Nanobody edits against a Rieske domain from an Actinomycetota bacterium

A binder at this site has to cover exposed aromatic and aliphatic side chains while finding partners for the amides, histidines, charged groups and backbone atoms beside them. Burying the first kind is favorable, but burying the second costs hydrogen bonds to water that must be replaced. The target was a Rieske 2Fe-2S domain-containing protein from an Actinomycetota bacterium, and the binder was a 117-residue nanobody. All structures and changes in binding described here came from computation, not from experiment.

Target sequence: MDEANQDILACSVNELKDAGKYILNYCGEEIVLFWNQGEIKVINNICIHKKRKLSQGFILQNRVVCPGHQWAFNLDSGYCRERDRTQQIYQSRIENEKVIIEFIKPDPIDLPNCDKTI

Starting nanobody: EVQLVESGGGLVQTGGSLRLSCTASGSISSFYIMGWYRQVPGTQYELVAGIDIGGNAGYEDSVKGRFTISRDNAKNTLYLQMNSLKPEDTGMYYCAGWSPESDEQSWGQGTQVTVSS

Backbone model:
């Protein structure tokens, strides 16, 4: 049985490499992409702790450090070991030099109305 | 409870350098991540630089290449070396850290940095 995924065109690979990060909003979620050590990392931009933006922090090895209280989330798993909490991550791929995000809707219990307007 | 005290702020000309120090009343090795924040009045606190217990450092984009964070566990001191200072670096600088025993960060009282043209 296939789970429905929504593929999102985010940006070109060169845009992401040049800027180091890229932010978009989709279906009520703010998402940040990072170019980190030759790889694309995709994570929810709104820190689960106090809602600070992870894009305003920095990368420390393979973790993004939230600017609020320095919670650090692994960019592959979303896991913050020191707090035993997990930030939403997303998978991505490259097609024709474009970055595609494999968006998965959050918990269905609290699903917002998906607004397709950019 | 660990108390943090900043020092080393002051008035400096554009292009100048300052070294901030943050001395802890206890062992800084109990902090997973320590960092420097700054605030210009009327704005949010900005995380400028951070360092983990293993000595790996990260920097906010506008200071990368100009600022260096380091820690000396033997002296219970965190440092921020600030070079090539710009007027935009003006603000109150705070040292902060967190430990596994607390959900809240420990913060210092701050030290003023003023960069004149």
């Amino acid at each position: 049985m296939d789970e429905a995924n929504q593929d999102i065109l985010a940006c070109s690979v060169n845009e992401l490499k040049d800027a180091g990060k890229y932010i978009l909003n989709y279906c009520g979620e703010e998402i940040v992409l990072f170019w980190n050590q030759g790889e694309i990392k995709v994570i929810n931009n709104i820190c689960i702790h106090k809602k600070r933006k992870l894009s305003q922090g920095f990368i420390l090895q393979n973790r993004v450090v939230c600017p609020g209280h320095q919670w650090a989330f692994n960019l592959d798993s979303g896991y913050c070991r020191e707090r035993d909490r997990t930030q939403q991550i997303y998978q991505s791929r490259i097609e024709n030099e474009k970055v595609i995000i494999e968006f998965i809707k959050p918990d269905p219990i609290d699903l917002p109305n998906c607004d397709k307007t950019i | 409870e660990v108390q943090l005290v900043e020092s080393g702020g002051g008035l400096v000309q554009t292009g100048g350098s300052l070294r901030l120090s943050c001395t802890a009343s206890g062992s800084i090795s109990s902090f997973y991540i320590m960092g420097w924040y700054r605030q210009v009045p009327g704005t949010q606190y900005e995380l400028v630089a951070g360092i983990d217990i293993g000595g790996n450092a990260g920097y906010e984009d506008s200071v990368k290449g100009r600022f260096t964070i380091s820690r000396d566990n033997a002296k219970n001191t965190l440092y921020l070396q600030m070079n090539s200072l710009k007027p935009e670096d003006t603000g109150m600088y705070y040292c902060a850290g967190w430990s596994p025993e607390s959900d809240e960060q420990s913060w210092g009282q701050g030290t003023q940095v003023t960069v004149s043209s």

Numbering runs sequentially along each chain, not by an antibody scheme, and all edits were in the nanobody. In the starting design, the first reference, framework Leu47 lay against target Phe58 and Pro67, while framework Tyr37 hydrogen-bonded to the backbone of target Pro67 and Gly68. Of the three binding loops, CDR1 met target Gln70 and Glu82, CDR2 met target Leu60 and Gln61, and CDR3 reached target His69, Gln70, Glu82 and Arg83.

Variant 1 combined p.Tyr32Arg, p.Gly50Ser and p.Gly58Leu. Tyr32 in CDR1 had rested on target Glu82, and both CDR2 glycines had grazed target Phe58 and Leu60. The variant was predicted to bind far worse. It had no reliable pose, so there was no evidence that arginine paired with the glutamate, and no single edit could be blamed.

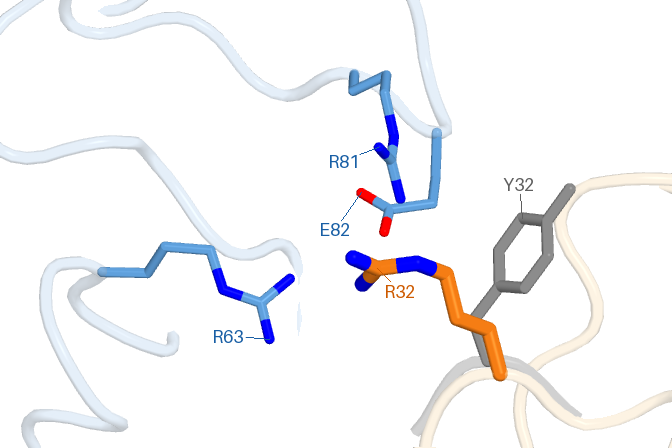
The p.Tyr32Arg edit on the reference pose, with the old side chain gray, the new one orange and target Arg63, Arg81 and Glu82 blue. The close-ups each come from a single predicted structure, whose polar contacts are dashed; some don't hold up in repeat predictions, and the text doesn't count them.

Variant 2 carried p.Tyr32Phe, p.Gly58Ala and p.Ser99Gly. The tyrosine had contacted target Glu82, the glycine had brushed target Phe58 through Leu60, and the CDR3 serine had just reached target Arg83. Predicted binding was about the same, and the reference stayed. Phe32 kept the glutamate contact without a hydroxyl, and Ala58 settled against target Phe58 and Leu60. Binder Trp98 exchanged some contacts for others, so gains and losses may have cancelled.

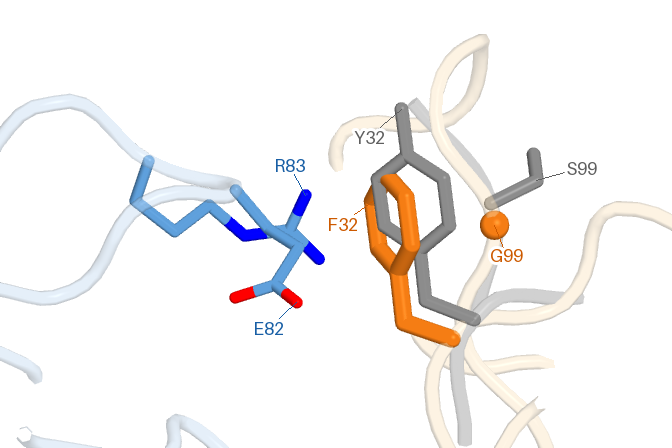
The p.Tyr32Phe and p.Ser99Gly edits beside target Glu82 and Arg83.

Variant 3 introduced p.Tyr32Asn, p.Gly50Pro and p.Tyr59Ile, replacing the ring on target Glu82 and two CDR2 residues at the fringe of target Phe58. It was a better predicted binder and became the reference. Asn32 still contacted the glutamate and Ile59 remained peripheral, but Pro50 now lay against target Phe58 and Leu60, and binder Glu60 also reached that phenylalanine. Proline's compact nonpolar ring plausibly filled space that glycine had left empty, although its effect was not isolated.

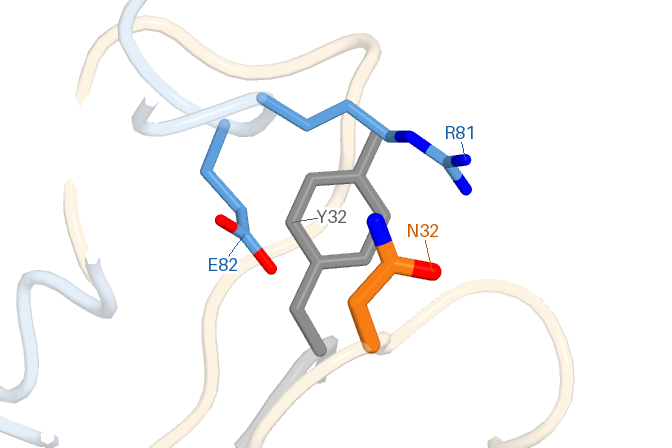
The p.Tyr32Asn edit with target Arg81 and Glu82.

Variant 4 paired p.Ile51Leu with p.Asp52Phe in CDR2. Both old residues had been in marginal contact with target Leu60, and the aspartate also with target Gln61. The pair made a far poorer predicted binder, with no dependable placement on the target. A bulky ring may have fitted badly at this polar edge, or the altered branching at position 51 may have disturbed the loop.

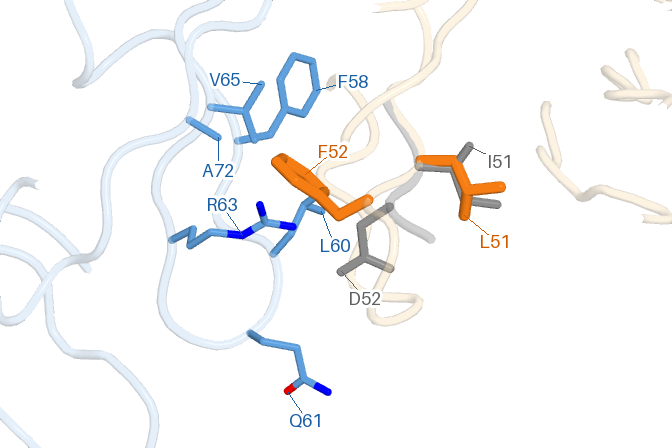
The p.Asp52Phe and p.Ile51Leu edits on the reference pose, near target Leu60, Gln61 and Arg63.

In variant 5, p.Ile59Leu and p.Asp103Tyr changed residues that had only skimmed target Phe58 and Arg83, respectively. Predicted binding hardly moved, and neither edit was kept. Tyr103 in CDR3 leaned on the arginine and bonded to it through its own backbone. That added contact perhaps only compensated for removing a negative charge near a positive one.

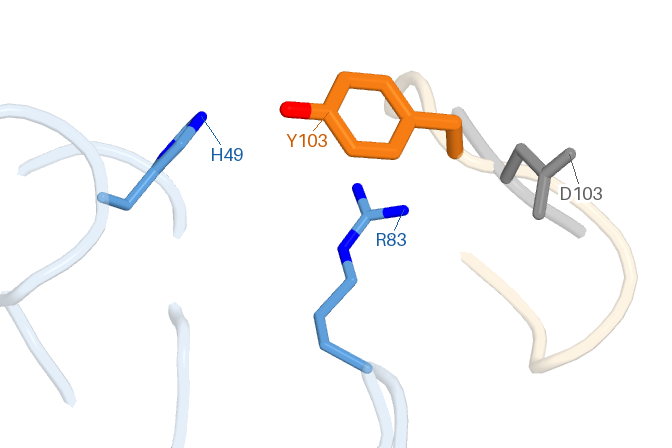
The p.Asp103Tyr edit beside target His49 and Arg83.

Variant 6 brought together p.Asn32Asp, p.Pro50Tyr and p.Ala57Gly. Asn32 had touched target Glu82, Pro50 had covered target Phe58 and Leu60, and Ala57 had grazed that leucine. It was predicted to bind far worse and gave no trustworthy pose. Repulsion between carboxylates, crowding by tyrosine and a looser CDR2 were all possible causes.

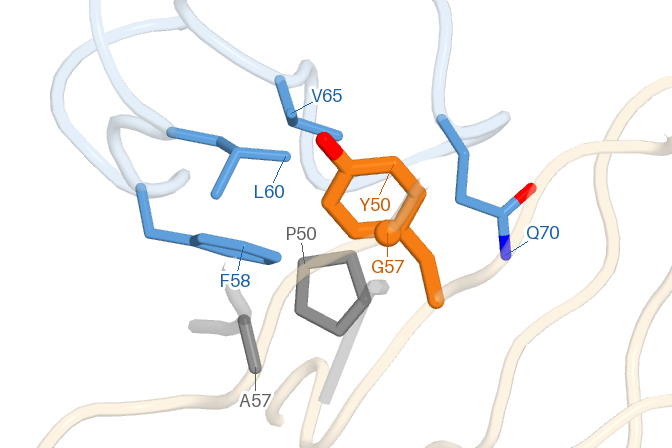
The p.Pro50Tyr and p.Ala57Gly edits with target Phe58, Leu60 and Val65.

Variant 7 made three CDR2 edits, p.Ile51Val, p.Gly58Thr and p.Ile59Thr, at residues bordering the patch formed by target Phe58 and Leu60. The result was a poorer predicted binder. Thr58 nevertheless contacted both patch residues, and binder Asp103 gained a salt bridge to target Arg83, so the contacts did not explain the decline.

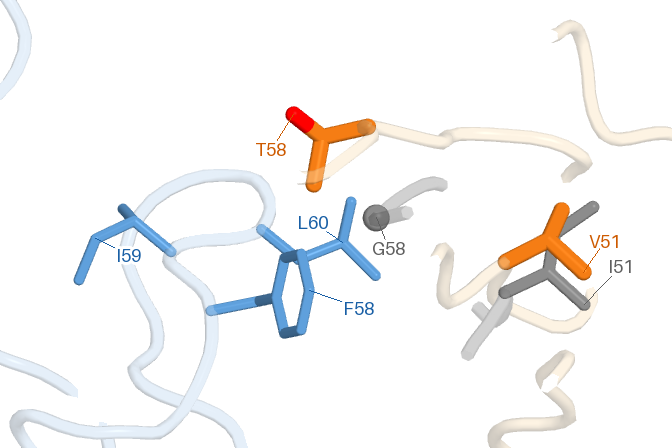
The p.Gly58Thr and p.Ile51Val edits facing target Phe58, Ile59 and Leu60.

Variant 8 contained p.Met34Tyr, p.Ile59Trp and p.Glu104Asp, one in each loop. The backbone of Met34 had bonded to target Gln70, while the other two residues had scarcely reached target Phe58 and Arg83, respectively. Predicted binding was far worse, and the pose was unresolved. This methionine usually points into a nanobody's core, where tyrosine might have distorted the backbone facing the target.

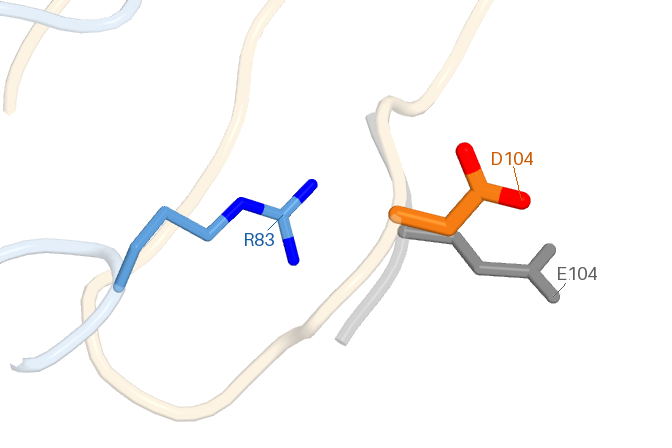
The p.Glu104Asp edit on the reference pose, beside target Arg83.

Variant 9 joined p.Gly58Thr to p.Gln105Asn. The glycine had bordered the hydrophobic patch, and Gln105 in CDR3 had rested on target His69 and hydrogen-bonded to target Gln70. This was a far poorer predicted binder, without a credible pose. Thr58 had now appeared in two unfavorable variants, which cast suspicion on it without clearing the shorter amide.

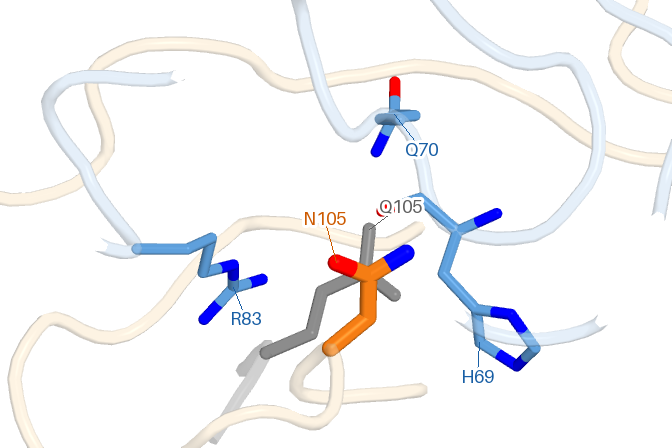
The p.Gln105Asn edit with target His69, Gln70 and Arg83.

Variant 10 joined p.Glu104Asn to p.Gln105Asn. Glu104 had only brushed target Arg83, whereas Gln105 had engaged target His69 and Gln70. The variant was predicted to bind better, and both edits entered the reference. Both asparagines lay against target His69. The backbones of binder Asn104 and Ser99 bonded to target Arg83, and that of binder Gly35 to target Gln70. Shorter side chains may have let CDR3 sit closer. Asn105 was evidently acceptable in this setting, pointing further toward Thr58 as a liability in variant 9.

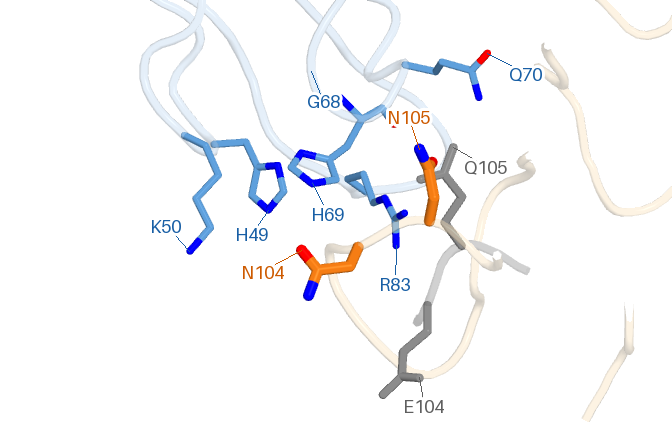
The p.Gln105Asn and p.Glu104Asn edits among target His49, His69, Gln70 and Arg83.

Variant 11 comprised p.Gly58Asp, p.Gly97Pro and p.Asn104Arg. Gly58 had lain at the hydrophobic patch, Gly97 had grazed target Gln70, and Asn104 had contacted target His69 and Arg83. It was predicted to bind far worse, and no clear pose emerged. Each edit had a plausible cost: charge against nonpolar surface, a constrained backbone at the base of CDR3, or one arginine beside another.

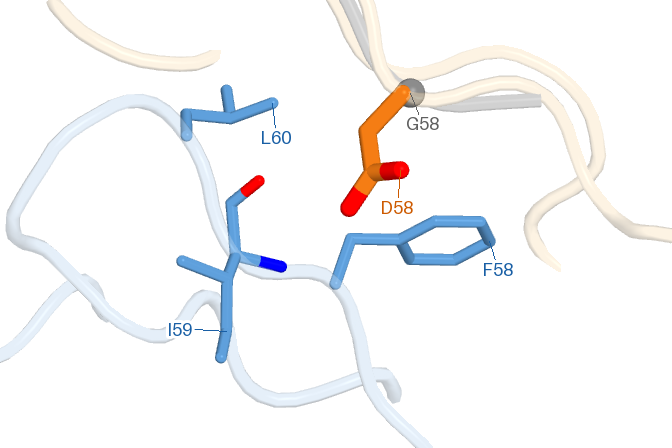
The p.Gly58Asp edit on the reference pose, opposite target Phe58, Ile59 and Leu60.

Variant 12 carried p.Ile33Leu, p.Ile51Leu and p.Ala96Gly. Ile33 in CDR1 had sat against target Val65 and Gln70, and the other two had lightly touched target Leu60 and Gln70, respectively. Although chemically modest, these edits gave a far poorer predicted binder with an uncertain pose. Beta-branched isoleucine favors extended strands and glycine loosens them, so the binding face may have lost support.

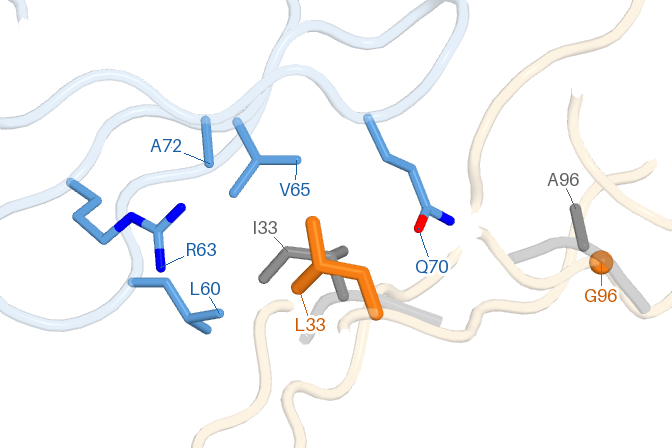
The p.Ile33Leu and p.Ala96Gly edits near target Val65, Gln70 and Ala72.

Variant 13 altered CDR3 with p.Ala96Tyr, p.Ser102Met and p.Asn105Pro. Ala96 had just reached target Gln70, the Ser102 backbone had bonded to target Arg83, and Asn105 had rested on target His69. Predicted binding fell sharply, leaving no reliable contacts to inspect. Tyrosine may have been too large for the loop's base, or proline may have redirected its far end.

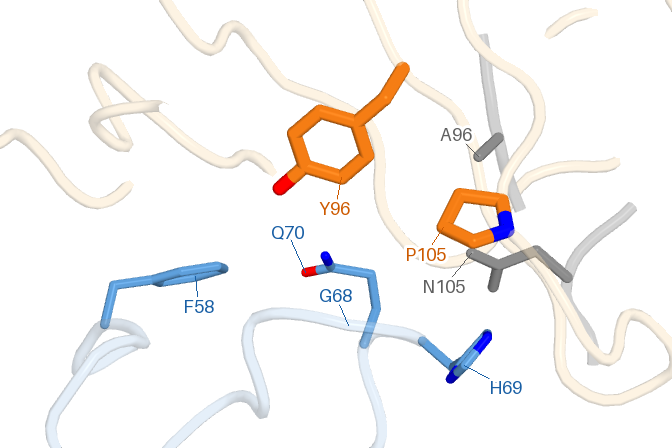
The p.Asn105Pro and p.Ala96Tyr edits with target Gly68, His69 and Gln70.

In variant 14, p.Ile33Tyr, p.Ser102Asp and p.Asn104Met replaced the isoleucine on target Val65 and Gln70 and two residues whose backbones had bonded to target Arg83. The variant was predicted to bind far worse and could not be placed with confidence. A second setback involving position 33 suggested a need for isoleucine's shape, though the CDR3 edits could also have been responsible.

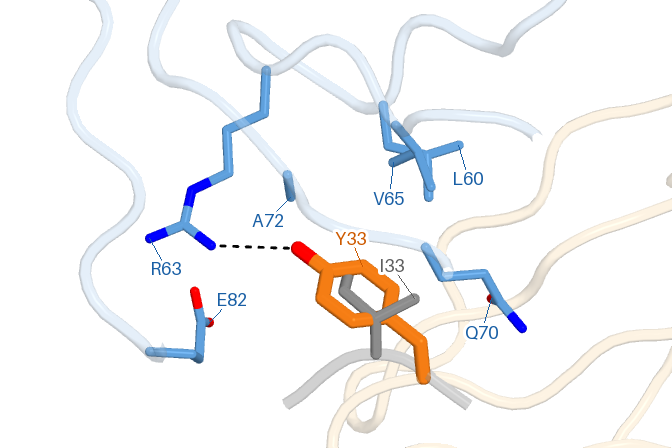
The p.Ile33Tyr edit among target Leu60, Val65, Gln70 and Ala72.

Variant 15 combined p.Asn56Thr, p.Gly58Phe and p.Trp98Arg. Asn56 in CDR2 had hydrogen-bonded to target Gln61, Gly58 had skirted the hydrophobic patch, and Trp98 in CDR3 had lain across target Glu82 and Arg83. It was a far poorer predicted binder, lacking a settled pose. Possible reasons included losing the amide's bond, crowding the patch and exchanging an aromatic face for a positive charge beside the target's arginine.

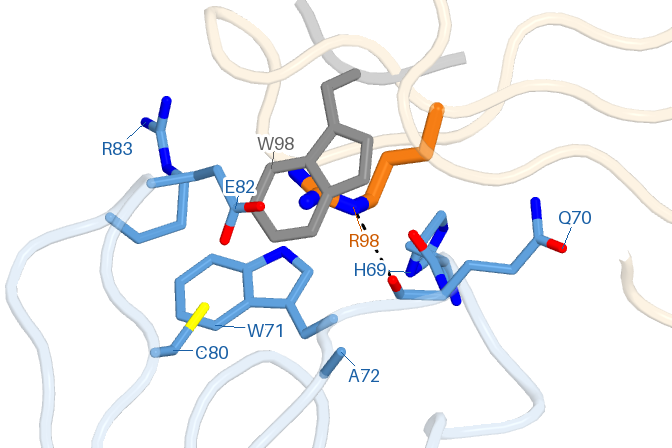
The p.Trp98Arg edit with target His69, Trp71, Glu82 and Arg83.

Variant 16 combined p.Ile53Ser, p.Ala57Ser and p.Trp98Tyr. In CDR2, Ile53 had made no consistent contact and Ala57 had grazed target Leu60, while Trp98 had covered target Glu82 and Arg83. This variant was predicted to bind better and became the reference. Tyr98 contacted target His69, Trp71, Glu82 and Arg83 and hydrogen-bonded to the arginine. Backbone bonds formed from binder Ala96 to target Gln70 and from binder Pro100 to target Arg83, while those from binder Ser99, Ser102 and Asp103 disappeared. Since the serines gained no contacts, the smaller, hydroxyl-bearing ring was the likeliest contributor, but it was not tested alone.

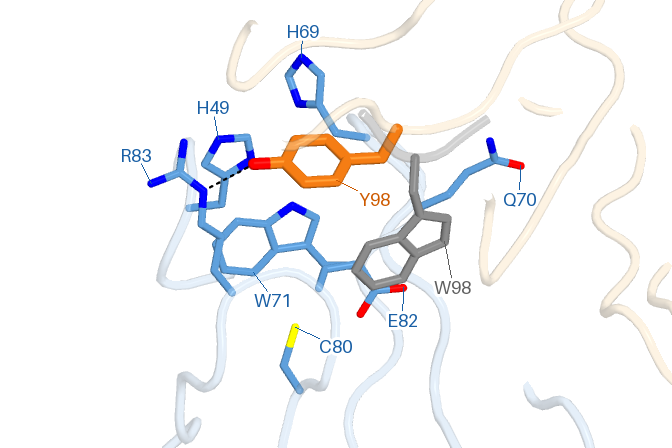
The p.Trp98Tyr edit with target His69, Trp71, Glu82 and Arg83.

Variant 17 introduced p.Gly35Ser, p.Ser57Asp and p.Ala96Phe. Gly35 and Ala96 had both held target Gln70 through backbone hydrogen bonds, and Ser57 had brushed target Leu60. Predicted binding was far worse. Ser35 still bonded to the glutamine and Phe96 pressed against it, but the two backbone bonds were gone, and binder Tyr37 lost its bonds to the backbone of target Pro67 and Gly68. Added bulk around the glutamine probably displaced this network.

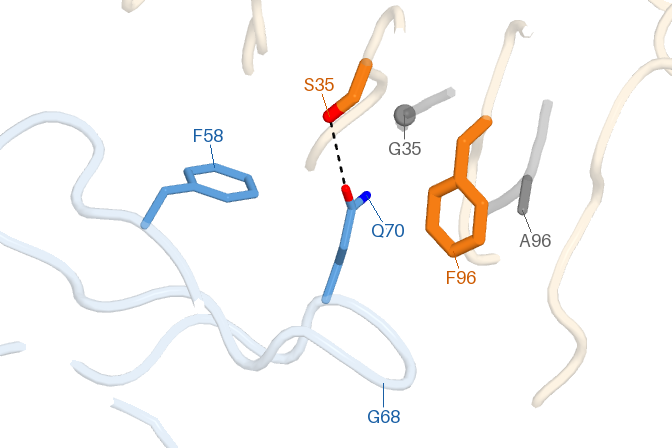
The p.Gly35Ser and p.Ala96Phe edits near target Phe58, Gly68 and Gln70.

Variant 18 contained p.Ile33Leu, p.Pro50Lys and p.Pro100His. Ile33 had touched target Val65, Gln70 and Ala72, Pro50 had met target Phe58, and the Pro100 backbone had bonded to target Arg83. The combination was a far poorer predicted binder with no convincing pose. Lysine may have brought charge onto the hydrophobic patch, and losing two prolines and the isoleucine may have loosened the fit.

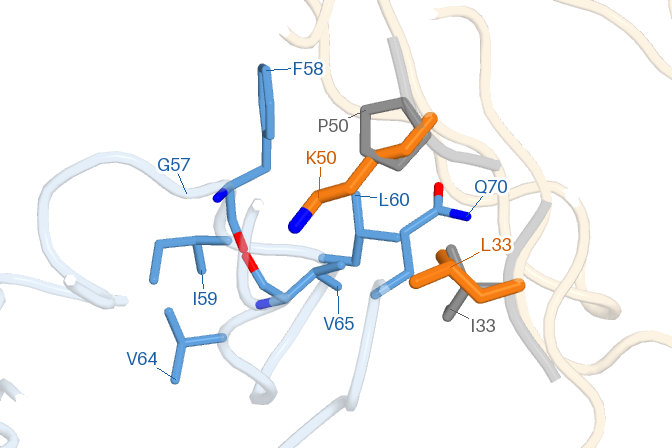
The p.Ile33Leu and p.Pro50Lys edits on the reference pose, with target Phe58, Leu60, Val65 and Gln70.

Variant 19 restored three starting residues through p.Asn32Tyr, p.Tyr98Trp and p.Asn105Gln. Asn32 had contacted target Arg81 and bonded to target Glu82, Tyr98 had spanned four target residues, and Asn105 had touched target His69 and bonded to the backbone of target Gly68. The variant was predicted to bind far worse. Tyr32 made no steady contact, Trp98 lacked the bond to target Arg83, and Gln105 kept only the histidine contact. Binder Gly35 and Tyr37 each lost a hydrogen bond too. The three smaller residues thus appeared to matter as a group, perhaps by allowing a closer approach.

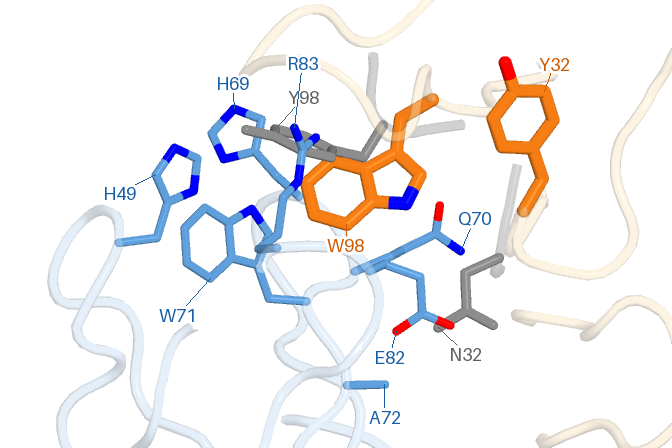
The p.Tyr98Trp and p.Asn32Tyr edits beside target His69, Trp71, Glu82 and Arg83.

The best design overall was variant 16, which was predicted to bind far better than the start and had a confidently modelled interface. It carried p.Tyr32Asn, p.Gly50Pro, p.Ile53Ser, p.Ala57Ser, p.Tyr59Ile, p.Trp98Tyr, p.Glu104Asn and p.Gln105Asn.

Final nanobody: EVQLVESGGGLVQTGGSLRLSCTASGSISSFNIMGWYRQVPGTQYELVAPIDSGGNSGIEDSVKGRFTISRDNAKNTLYLQMNSLKPEDTGMYYCAGYSPESDNNSWGQGTQVTVSS

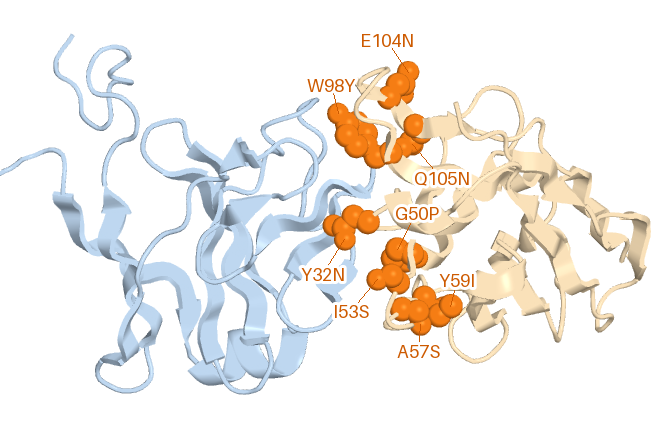
The whole final complex, with the target pale blue, the binder pale orange and side chains that differ from the start as orange spheres.

The predictions favored a close fit around target Gln70, with small Gly35 and Ala96 offering backbone hydrogen bonds, branched Ile33 alongside, and Tyr37 bonding to the neighboring target backbone. Target Phe58 was best covered by the binder's nonpolar Leu47 and Pro50, while at the polar rim binder Asp52 paired with target Arg63 and binder Asn56 with target Gln61. On the other side, the preferred binder residues were tyrosine at 98, bridging target His69, Trp71, Glu82 and Arg83, and short amides at 32, 104 and 105. Binder Asp103 formed a salt bridge with target Arg83, although tyrosine had been tolerated there earlier.

The predictions disfavored variants with added bulk at binder positions 35 and 96, large or charged residues at 50, anything bigger than alanine at 58, or replacements for Ile33 and Ile51. Because edits always came in groups, these are patterns rather than isolated effects. Overall, predicted binding tended to improve with compact side chains that left backbone hydrogen bonds within reach, and extra side-chain contact alone was not enough.